A binder to this Trm112 family protein from a Nitrosopumilales archaeon faces a mixed surface of helix and loop. Charged and amide side chains, which water solvates well, lie among nonpolar ones, so burying the surface means replacing the hydrogen bonds that water supplied.

Target sequence: MRRSMLDILACPIDKYYPLELIEIDTAEDKIIKENVIKEGILFCSQCSRFYPIIEEIPVMLPDELRDKEKDIQFLQKWQEKIPSKIIKNGNPWHL

Starting antibody Fv: VH: EVHLQQSGPELVKPGASVKMSCKTSGYTSTTYRIHWMKQSHGKSLEWIGGILSNIGETTYNQKFKVRATLTVGRSSSTAYMDLRSLTSEDSAVYYCVRVLHIKGKLYVVWGAGTTVTVSS VL: DIVLTQSPGSLTVSLGQRATISCRASESLKISSTNYLHWYQQKPGQSPKLLIYRASKLAFGIPARFNGSGSGTDFALTINPVEADDVATYFCQQNLFLLPTFGGGTKLEIK

Backbone model:
Amino acid sequence: MRRSMLDILACPIDKYYPLELIEIDTAEDKIIKENVIKEGILFCSQCSRFYPIIEEIPVMLPDELRDKEKDIQFLQKWQEKIPSKIIKNGNPWHL
Amino acid sequence: EVHLQQSGPELVKPGASVKMSCKTSGYTSTTYRIHWMKQSHGKSLEWIGGILSNIGETTYNQKFKVRATLTVGRSSSTAYMDLRSLTSEDSAVYYCVRVLHIKGKLYVVWGAGTTVTVSS
Amino acid sequence: DIVLTQSPGSLTVSLGQRATISCRASESLKISSTNYLHWYQQKPGQSPKLLIYRASKLAFGIPARFNGSGSGTDFALTINPVEADDVATYFCQQNLFLLPTFGGGTKLEIK
């Protein structure tokens, strides 16, 4: 995900803007000369929902389309870098 | 390489408090969690809690939540644990620990430990 | 809390023999294909050292005579062949969710 996408992204559930970005793994794309988030989280401070960024793609889906096991696995993988408010109390599920 | 340097041994009386430190060196990262572990002599380890280096956010084992306080000094790359109202049950070695994920592999770095002895 | 039960509490083997240490969890440690169970070695006066992570993966610099196996609730650490340097206490540890817990430990001694 390009960091500039934060300017146009809102929570798909409650439309809250802006979302908080947690950067986990980033790189510079030399062609576009912009930082790209490879792994990260978009977090809504209003509803406490988190949306993983996996392989540069944000997973911005309603709860019924989310994969609980994949989301839990993502939180486990990156728990050393993710704030406890998301790990412990995030929606739709947490560790 | 990452190294954790812990403060020296503490000899204290019952009811006192102790504050110990854990300095991270060798590998600089803006975001990591410092874990704290307790090991009484001849026994297993208990997780006390963890603190996130960049924002100071803490999580605690409920067993220790009332008596332990975790803090960080971000400019000094040092984590601190304050233990209050000490009893003989608190005599133990206390470790700080970092968990690293590098290229899909797990690395765990332990401090040498801070020995706390509570004696009357 | 997830309880980890190790057996035996102590184990005596001859040099060159096989040692097996078991760890049983009070609930499954598996999410998808990954088991969140790890093995540590601790020698007297030293910090614990990671041997095996995620049930079966060798940690950095650990010789292949250490082997981790098992899934779900039942796990084992096998040392084959046992060498003199293996005299230590061994712990299993889980981190499935927030609140890591450790097994009670197994002392390995050589005859």

Residues are numbered sequentially along each chain. Every structure and outcome here is a computed view of the interface, with no laboratory measurement behind it. Each variant is built on and compared with the template, the best design so far.

## Heavy-chain R33→M

Heavy-chain R33, in CDR-H1, hydrogen-bonds to the backbone of target Q79, E80 and I82 and packs against E80. Introduce R33→M and the prediction is a steep decline in binding. No reliable pose emerges, plausibly because methionine lacks arginine's side-chain hydrogen-bond donors.

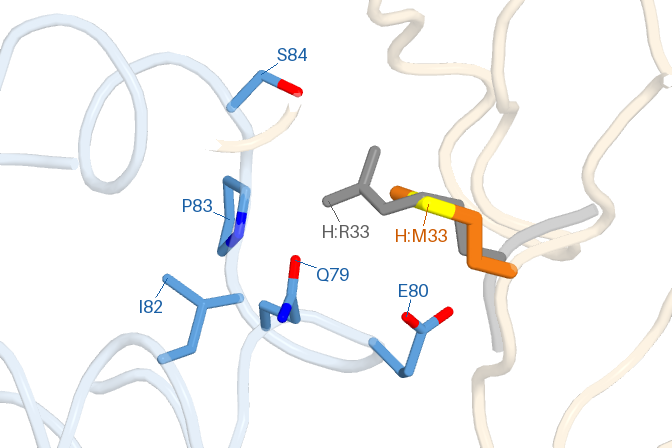
Heavy-chain R33→M overlaid on the earlier pose, with the old side chain gray, the new one orange and target Q79, E80 and I82 blue. Only one of the repeated predictions is pictured each time, with dashes for its possible hydrogen bonds; a bond that most other predictions lack is treated as absent in the text.

## Heavy-chain E57→W

Heavy-chain E57, in CDR-H2, packs against target P83 and S84 and hydrogen-bonds to S84 and the S84–K85 backbone. The binder bearing E57→W is predicted to engage the target far less tightly than the template does. Its placement is uncertain; a bulky indole probably cannot replace a carboxylate as an acceptor.

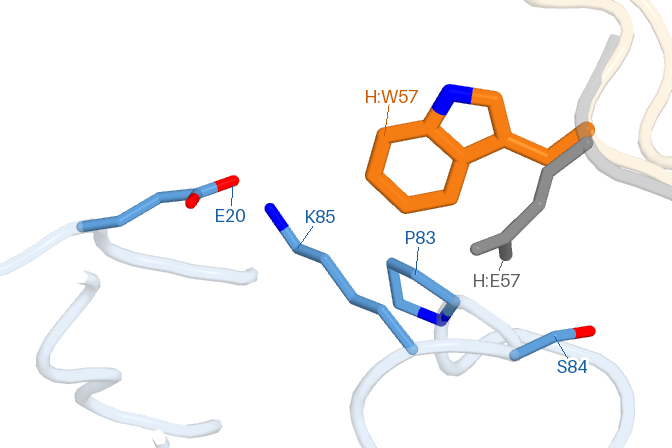
Heavy-chain E57→W overlaid on the earlier pose, near target P83, S84 and K85.

## Heavy-chain R33→W

R33→W puts an aromatic ring where heavy-chain arginine meets the target's Q79–I82 backbone. The variant's affinity is estimated to be far below the template's. No convincing pose appears, suggesting that a rigid indole cannot reproduce guanidinium's bonding geometry.

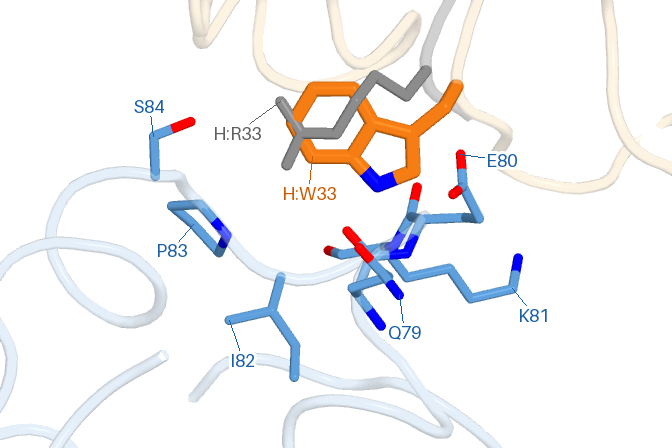
Heavy-chain R33→W overlaid on the earlier pose, beside target Q79 through S84.

## Light-chain F97→S

Here F97→S is examined, replacing a light-chain CDR-H3-independent contact, the packing of CDR-L3 against target L95. Predicted binding is enhanced, and the swap enters the template. Serine only grazes target Q79 and L95, while light-chain Y36 gains a hydrogen bond to Q76 and light-chain L98 shifts from K88 toward S84. Removing bulk may let the loop settle, although light-chain N95 loses a backbone bond.

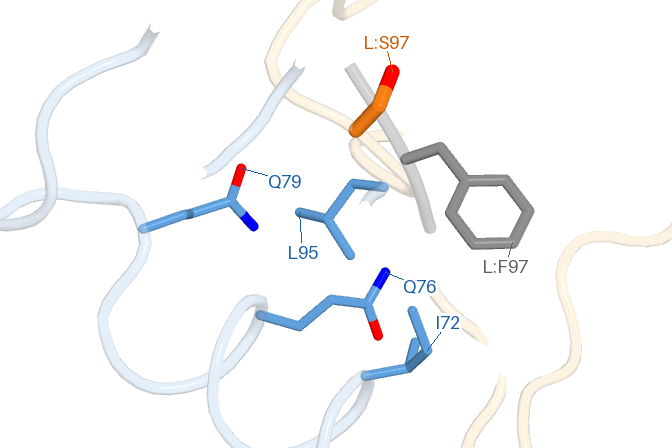
Light-chain F97→S near target Q79 and L95.

## Heavy-chain R33→Y and T58→E, light-chain L98→D

These swaps replace heavy-chain R33 at the target backbone, heavy-chain T58 at the fringe of S84, and light-chain L98 against Q79, S84 and I87. The modelled interaction loses much strength against the template, and no pose is dependable. Losing arginine could suffice, but the swaps are not separated.

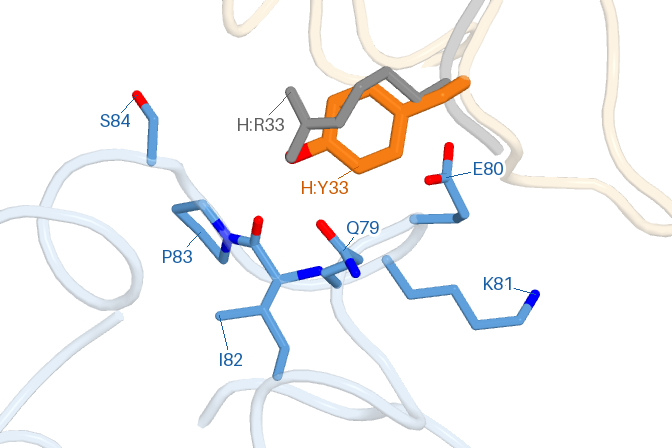
Heavy-chain R33→Y overlaid on the earlier pose, beside target Q79 through S84.

## Light-chain L99→E

Light-chain L99, in CDR-L3, merely brushes target K88. Introduce L99→E and predicted binding improves, so the swap is kept. Glutamate forms a salt bridge with K88, apparently turning a marginal nonpolar contact into a useful charge pair.

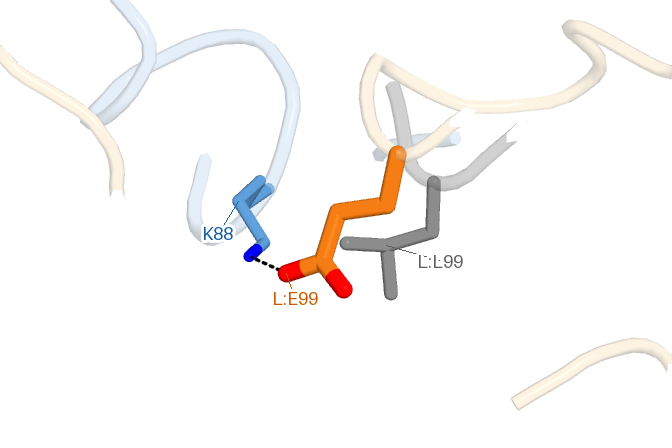
Light-chain L99→E beside target K88.

## Heavy-chain R33→F, light-chain I31→L and N95→F

Besides heavy-chain R33, this variant replaces light-chain I31, which packs on target I72 and Q76, and N95, whose backbone bonds to Q76 and Q79 in the current template. It is expected to engage the target far less tightly. The pose changes: F33 meets target K77, L31 meets E23, and F95 contacts E80 and K81. Arginine may have held the original orientation.

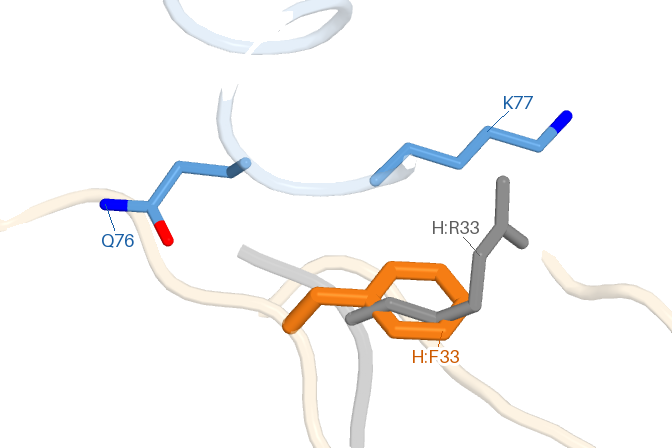
Heavy-chain R33→F near target Q76 and K77, with the old binder overlaid on the new pose.

## Heavy-chain E57→D, light-chain I31→L and N95→Y

Heavy-chain E57 contacts target P83–K85, light-chain I31 contacts I72 and Q76, and light-chain N95 bonds to Q76 and Q79. With all three swapped, estimated affinity is far higher than the template's, and all are carried forward. D57 retains hydrogen bonds to S84, L31 packs on I72, and Y95 packs on Q79 and E80 while hydrogen-bonding to E80. Tyrosine's ring and hydroxyl offer a plausible explanation, but no swap is isolated.

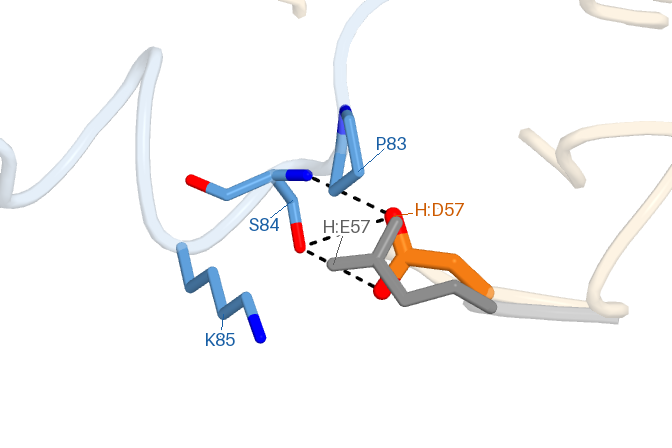
Heavy-chain E57→D beside target P83, S84 and K85.

## Heavy-chain V99→I

Here V99→I is examined, enlarging a heavy-chain CDR-H3 residue that packs on target E80. Predicted binding is essentially unaffected, and the template stands. Isoleucine makes the same contact, so its extra carbon seems to add little.

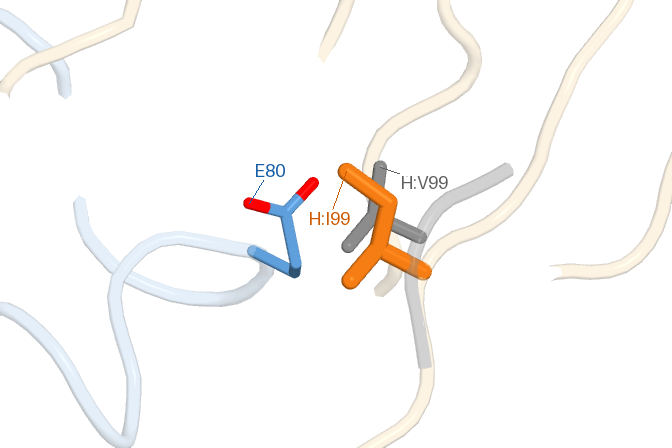
Heavy-chain V99→I against target E80.

## Heavy-chain R33→Y, light-chain L31→I and L98→D

Heavy-chain R33 binds the target backbone, light-chain L31 touches I72, and light-chain L98 covers S84, I87 and K88. On swapping them, the computed interaction weakens sharply, with no trustworthy pose. Arginine's absence and a charge facing nonpolar I87 are both possible causes.

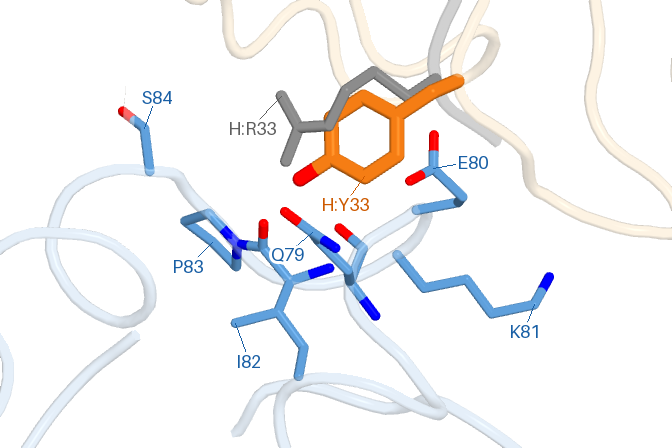
Heavy-chain R33→Y overlaid on the earlier pose, near target Q79, E80 and I82.

## Heavy-chain T31→Y and D57→N, light-chain L98→F

Heavy-chain T31 contacts target K81, heavy-chain D57 bonds to S84, and light-chain L98 lies across S84, I87 and K88. Introduce these swaps and predicted binding falls steeply. The pose is unresolved, so crowding by the rings cannot be distinguished from loss of the carboxylate.

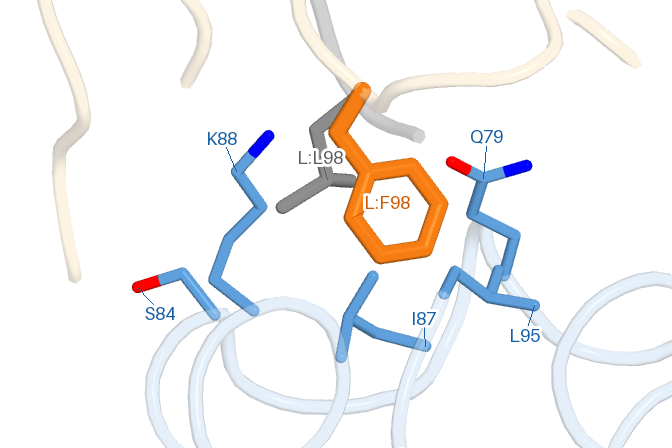
Light-chain L98→F overlaid on the earlier pose, near target S84, I87 and K88.

## Light-chain S32→P, Y95→I and S97→I

In the light chain, S32 packs on target E69, Y95 engages Q76, Q79 and E80, and S97 touches L95 and bonds through its backbone to K88. The binder bearing these swaps is predicted to hold the target far less tightly. P32 and I97 keep their packing partners, but the K88 bond disappears and I95 scarcely reaches Q76 and Q79. Losing tyrosine's grip on E80 may contribute.

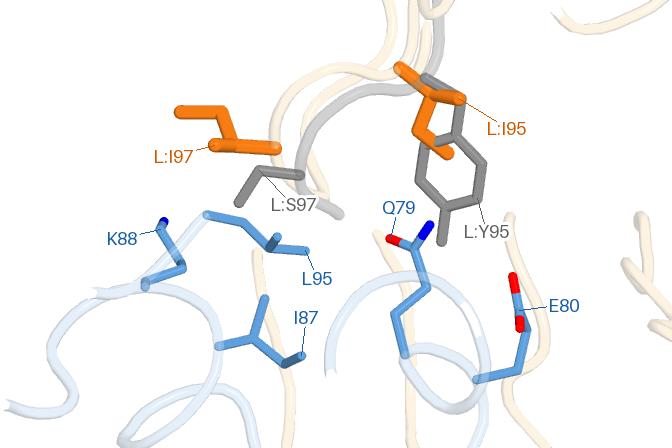
Light-chain Y95→I and S97→I near target Q79, E80, K88 and L95.

## Heavy-chain V99→I, light-chain S32→V and Y36→N

Heavy-chain V99 packs on target E80, light-chain S32 on E69, and light-chain Y36 on Q76. This variant's estimated affinity exceeds the template's, and all three swaps are adopted. I99 still meets E80, and V32 spans E69, I72 and Q73, while N36 largely withdraws from Q76 and light-chain L31 packs there. Since V99→I alone was neutral, better light-chain packing along the helix is the likelier explanation.

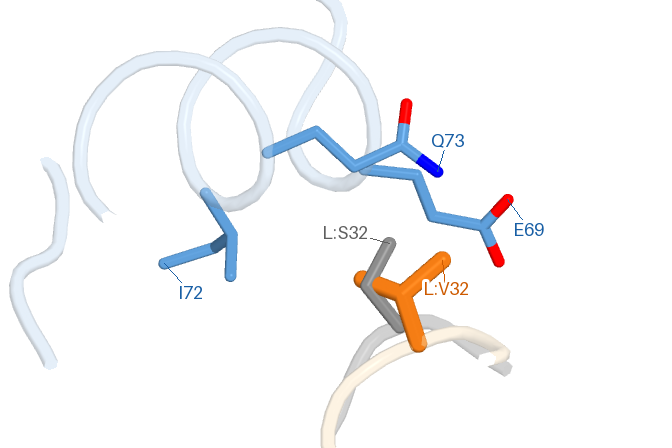
Light-chain S32→V against target E69, I72 and Q73.

## Light-chain L98→S

Here L98→S is examined, shortening a light-chain residue that packs on target Q79, S84, I87 and K88. Predicted binding is diminished. Serine retains only K88, and new contacts from neighbouring residues apparently cannot compensate for the lost nonpolar coverage.

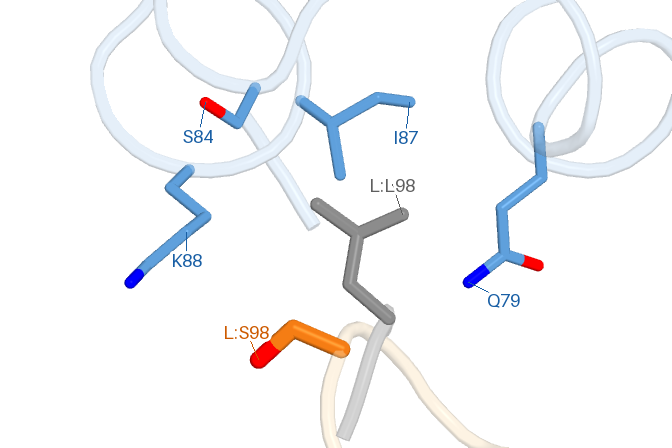
Light-chain L98→S near target Q79, S84, I87 and K88.

## Heavy-chain R33→L, light-chain L96→D and L98→M

These swaps replace heavy-chain R33 at the target backbone, light-chain L96 at the margin of Q79 and L95, and light-chain L98 over I87 and its neighbours. The modelled interaction becomes much weaker than the template's. No settled pose results, and the missing arginine may mask any light-chain effects.

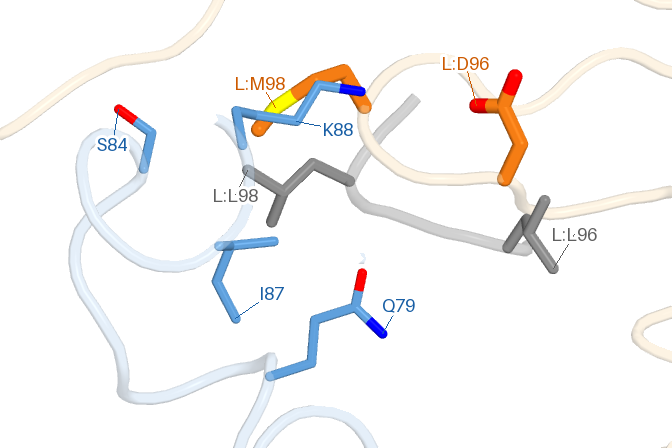
Light-chain L98→M and L96→D overlaid on the earlier pose, near target Q79, S84, I87 and K88.

## Heavy-chain L52→S

Heavy-chain L52, in CDR-H2, packs on target K81 and P83. Introduce L52→S and a large decline in binding is predicted. Serine makes no lasting contact, and heavy-chain R33 loses its bonds to Q79 and E80. Leucine thus appears both to cover the loop and to support arginine's position.

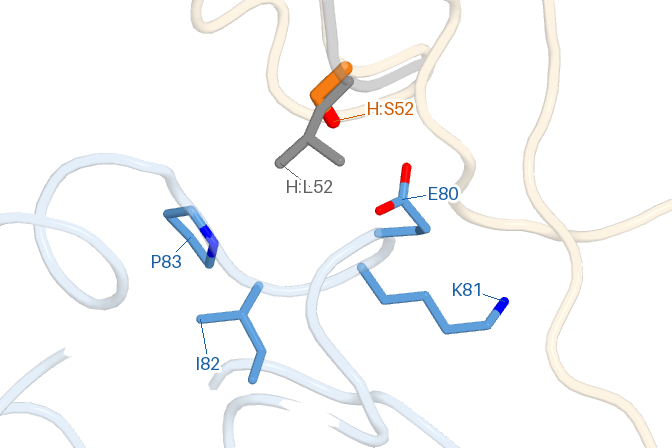
Heavy-chain L52→S near target K81 and P83.

## Heavy-chain R33→L, H35→L and I55→P

In the heavy chain, R33 binds the target backbone, H35 hydrogen-bonds to E80, and I55 packs on P83. The binder bearing these swaps is expected to engage far less tightly. It has no credible pose, perhaps because leucines leave the loop's polar groups without partners.

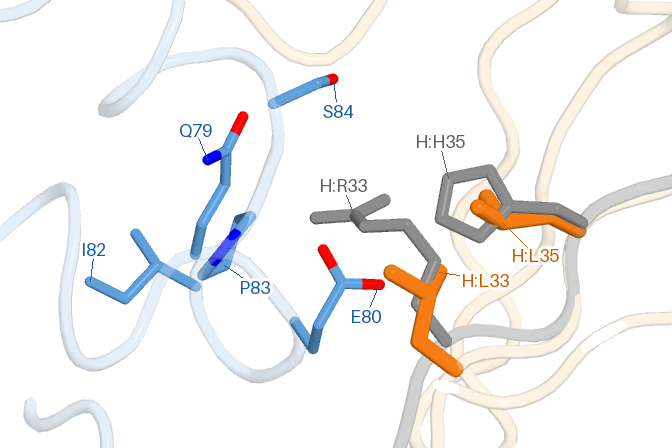
Heavy-chain R33→L and H35→L overlaid on the earlier pose, near target Q79, E80 and I82.

## Heavy-chain S29→F and I55→F, light-chain L31→N

Heavy-chain S29 hydrogen-bonds to target K81, heavy-chain I55 packs on P83, and light-chain L31 packs on I72 and Q76. The variant's estimated affinity is lower than the template's. F55 reaches I22 as well as P83, but F29 and heavy-chain T31 lose K81, and N31 only skims the helix. These losses seem to outweigh contacts gained elsewhere.

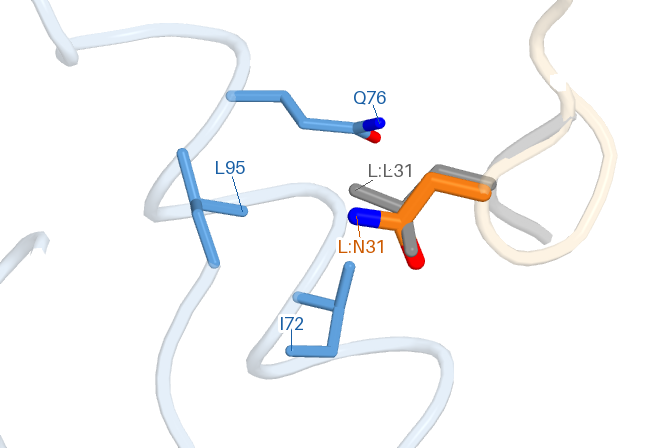
Light-chain L31→N near target I72, Q76 and L95.

## What the predictions favor

The best design carries heavy-chain E57→D and V99→I with light-chain I31→L, S32→V, Y36→N, N95→Y, F97→S and L99→E. It has a confidently modelled interface and is predicted to bind far better than the start.

Final Fv: VH: EVHLQQSGPELVKPGASVKMSCKTSGYTSTTYRIHWMKQSHGKSLEWIGGILSNIGDTTYNQKFKVRATLTVGRSSSTAYMDLRSLTSEDSAVYYCVRILHIKGKLYVVWGAGTTVTVSS VL: DIVLTQSPGSLTVSLGQRATISCRASESLKLVSTNNLHWYQQKPGQSPKLLIYRASKLAFGIPARFNGSGSGTDFALTINPVEADDVATYFCQQYLSLEPTFGGGTKLEIK

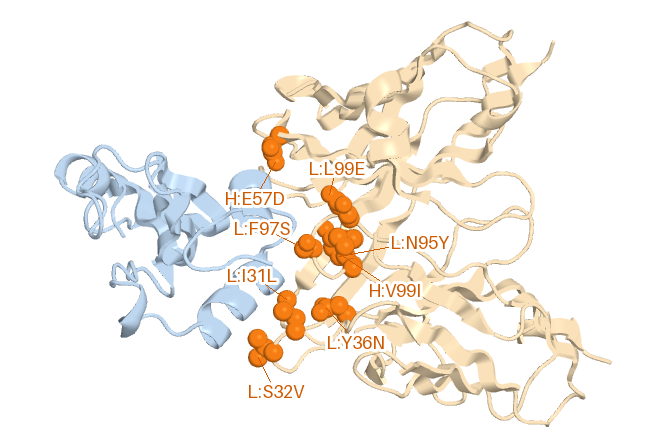
The final complex, with the target pale blue, the binder pale orange and changed side chains as orange spheres.

The predictions favor polar partners for the target's Q79–S84 stretch, supported by nonpolar packing. In the heavy chain, that means arginine at 33 for the backbone, leucine at 52 over K81 and P83, and a carboxylate at 57 for S84. Heavy-chain H35 and light-chain Y95 hydrogen-bond to E80, though neither is tested alone.

In the light chain, they favor leucine at 98 over target I87, small serine at 97 and, with less certainty, aliphatic residues at 31 and 32 along the I72 helix. Glutamate at 99 helps, although its salt bridge to K88 is not evident in the final model.

Above all, avoid replacing heavy-chain R33, since every variant lacking it fares far worse in prediction. Also avoid tryptophan at heavy-chain 57, and shrinking heavy-chain L52 or light-chain L98 to serine.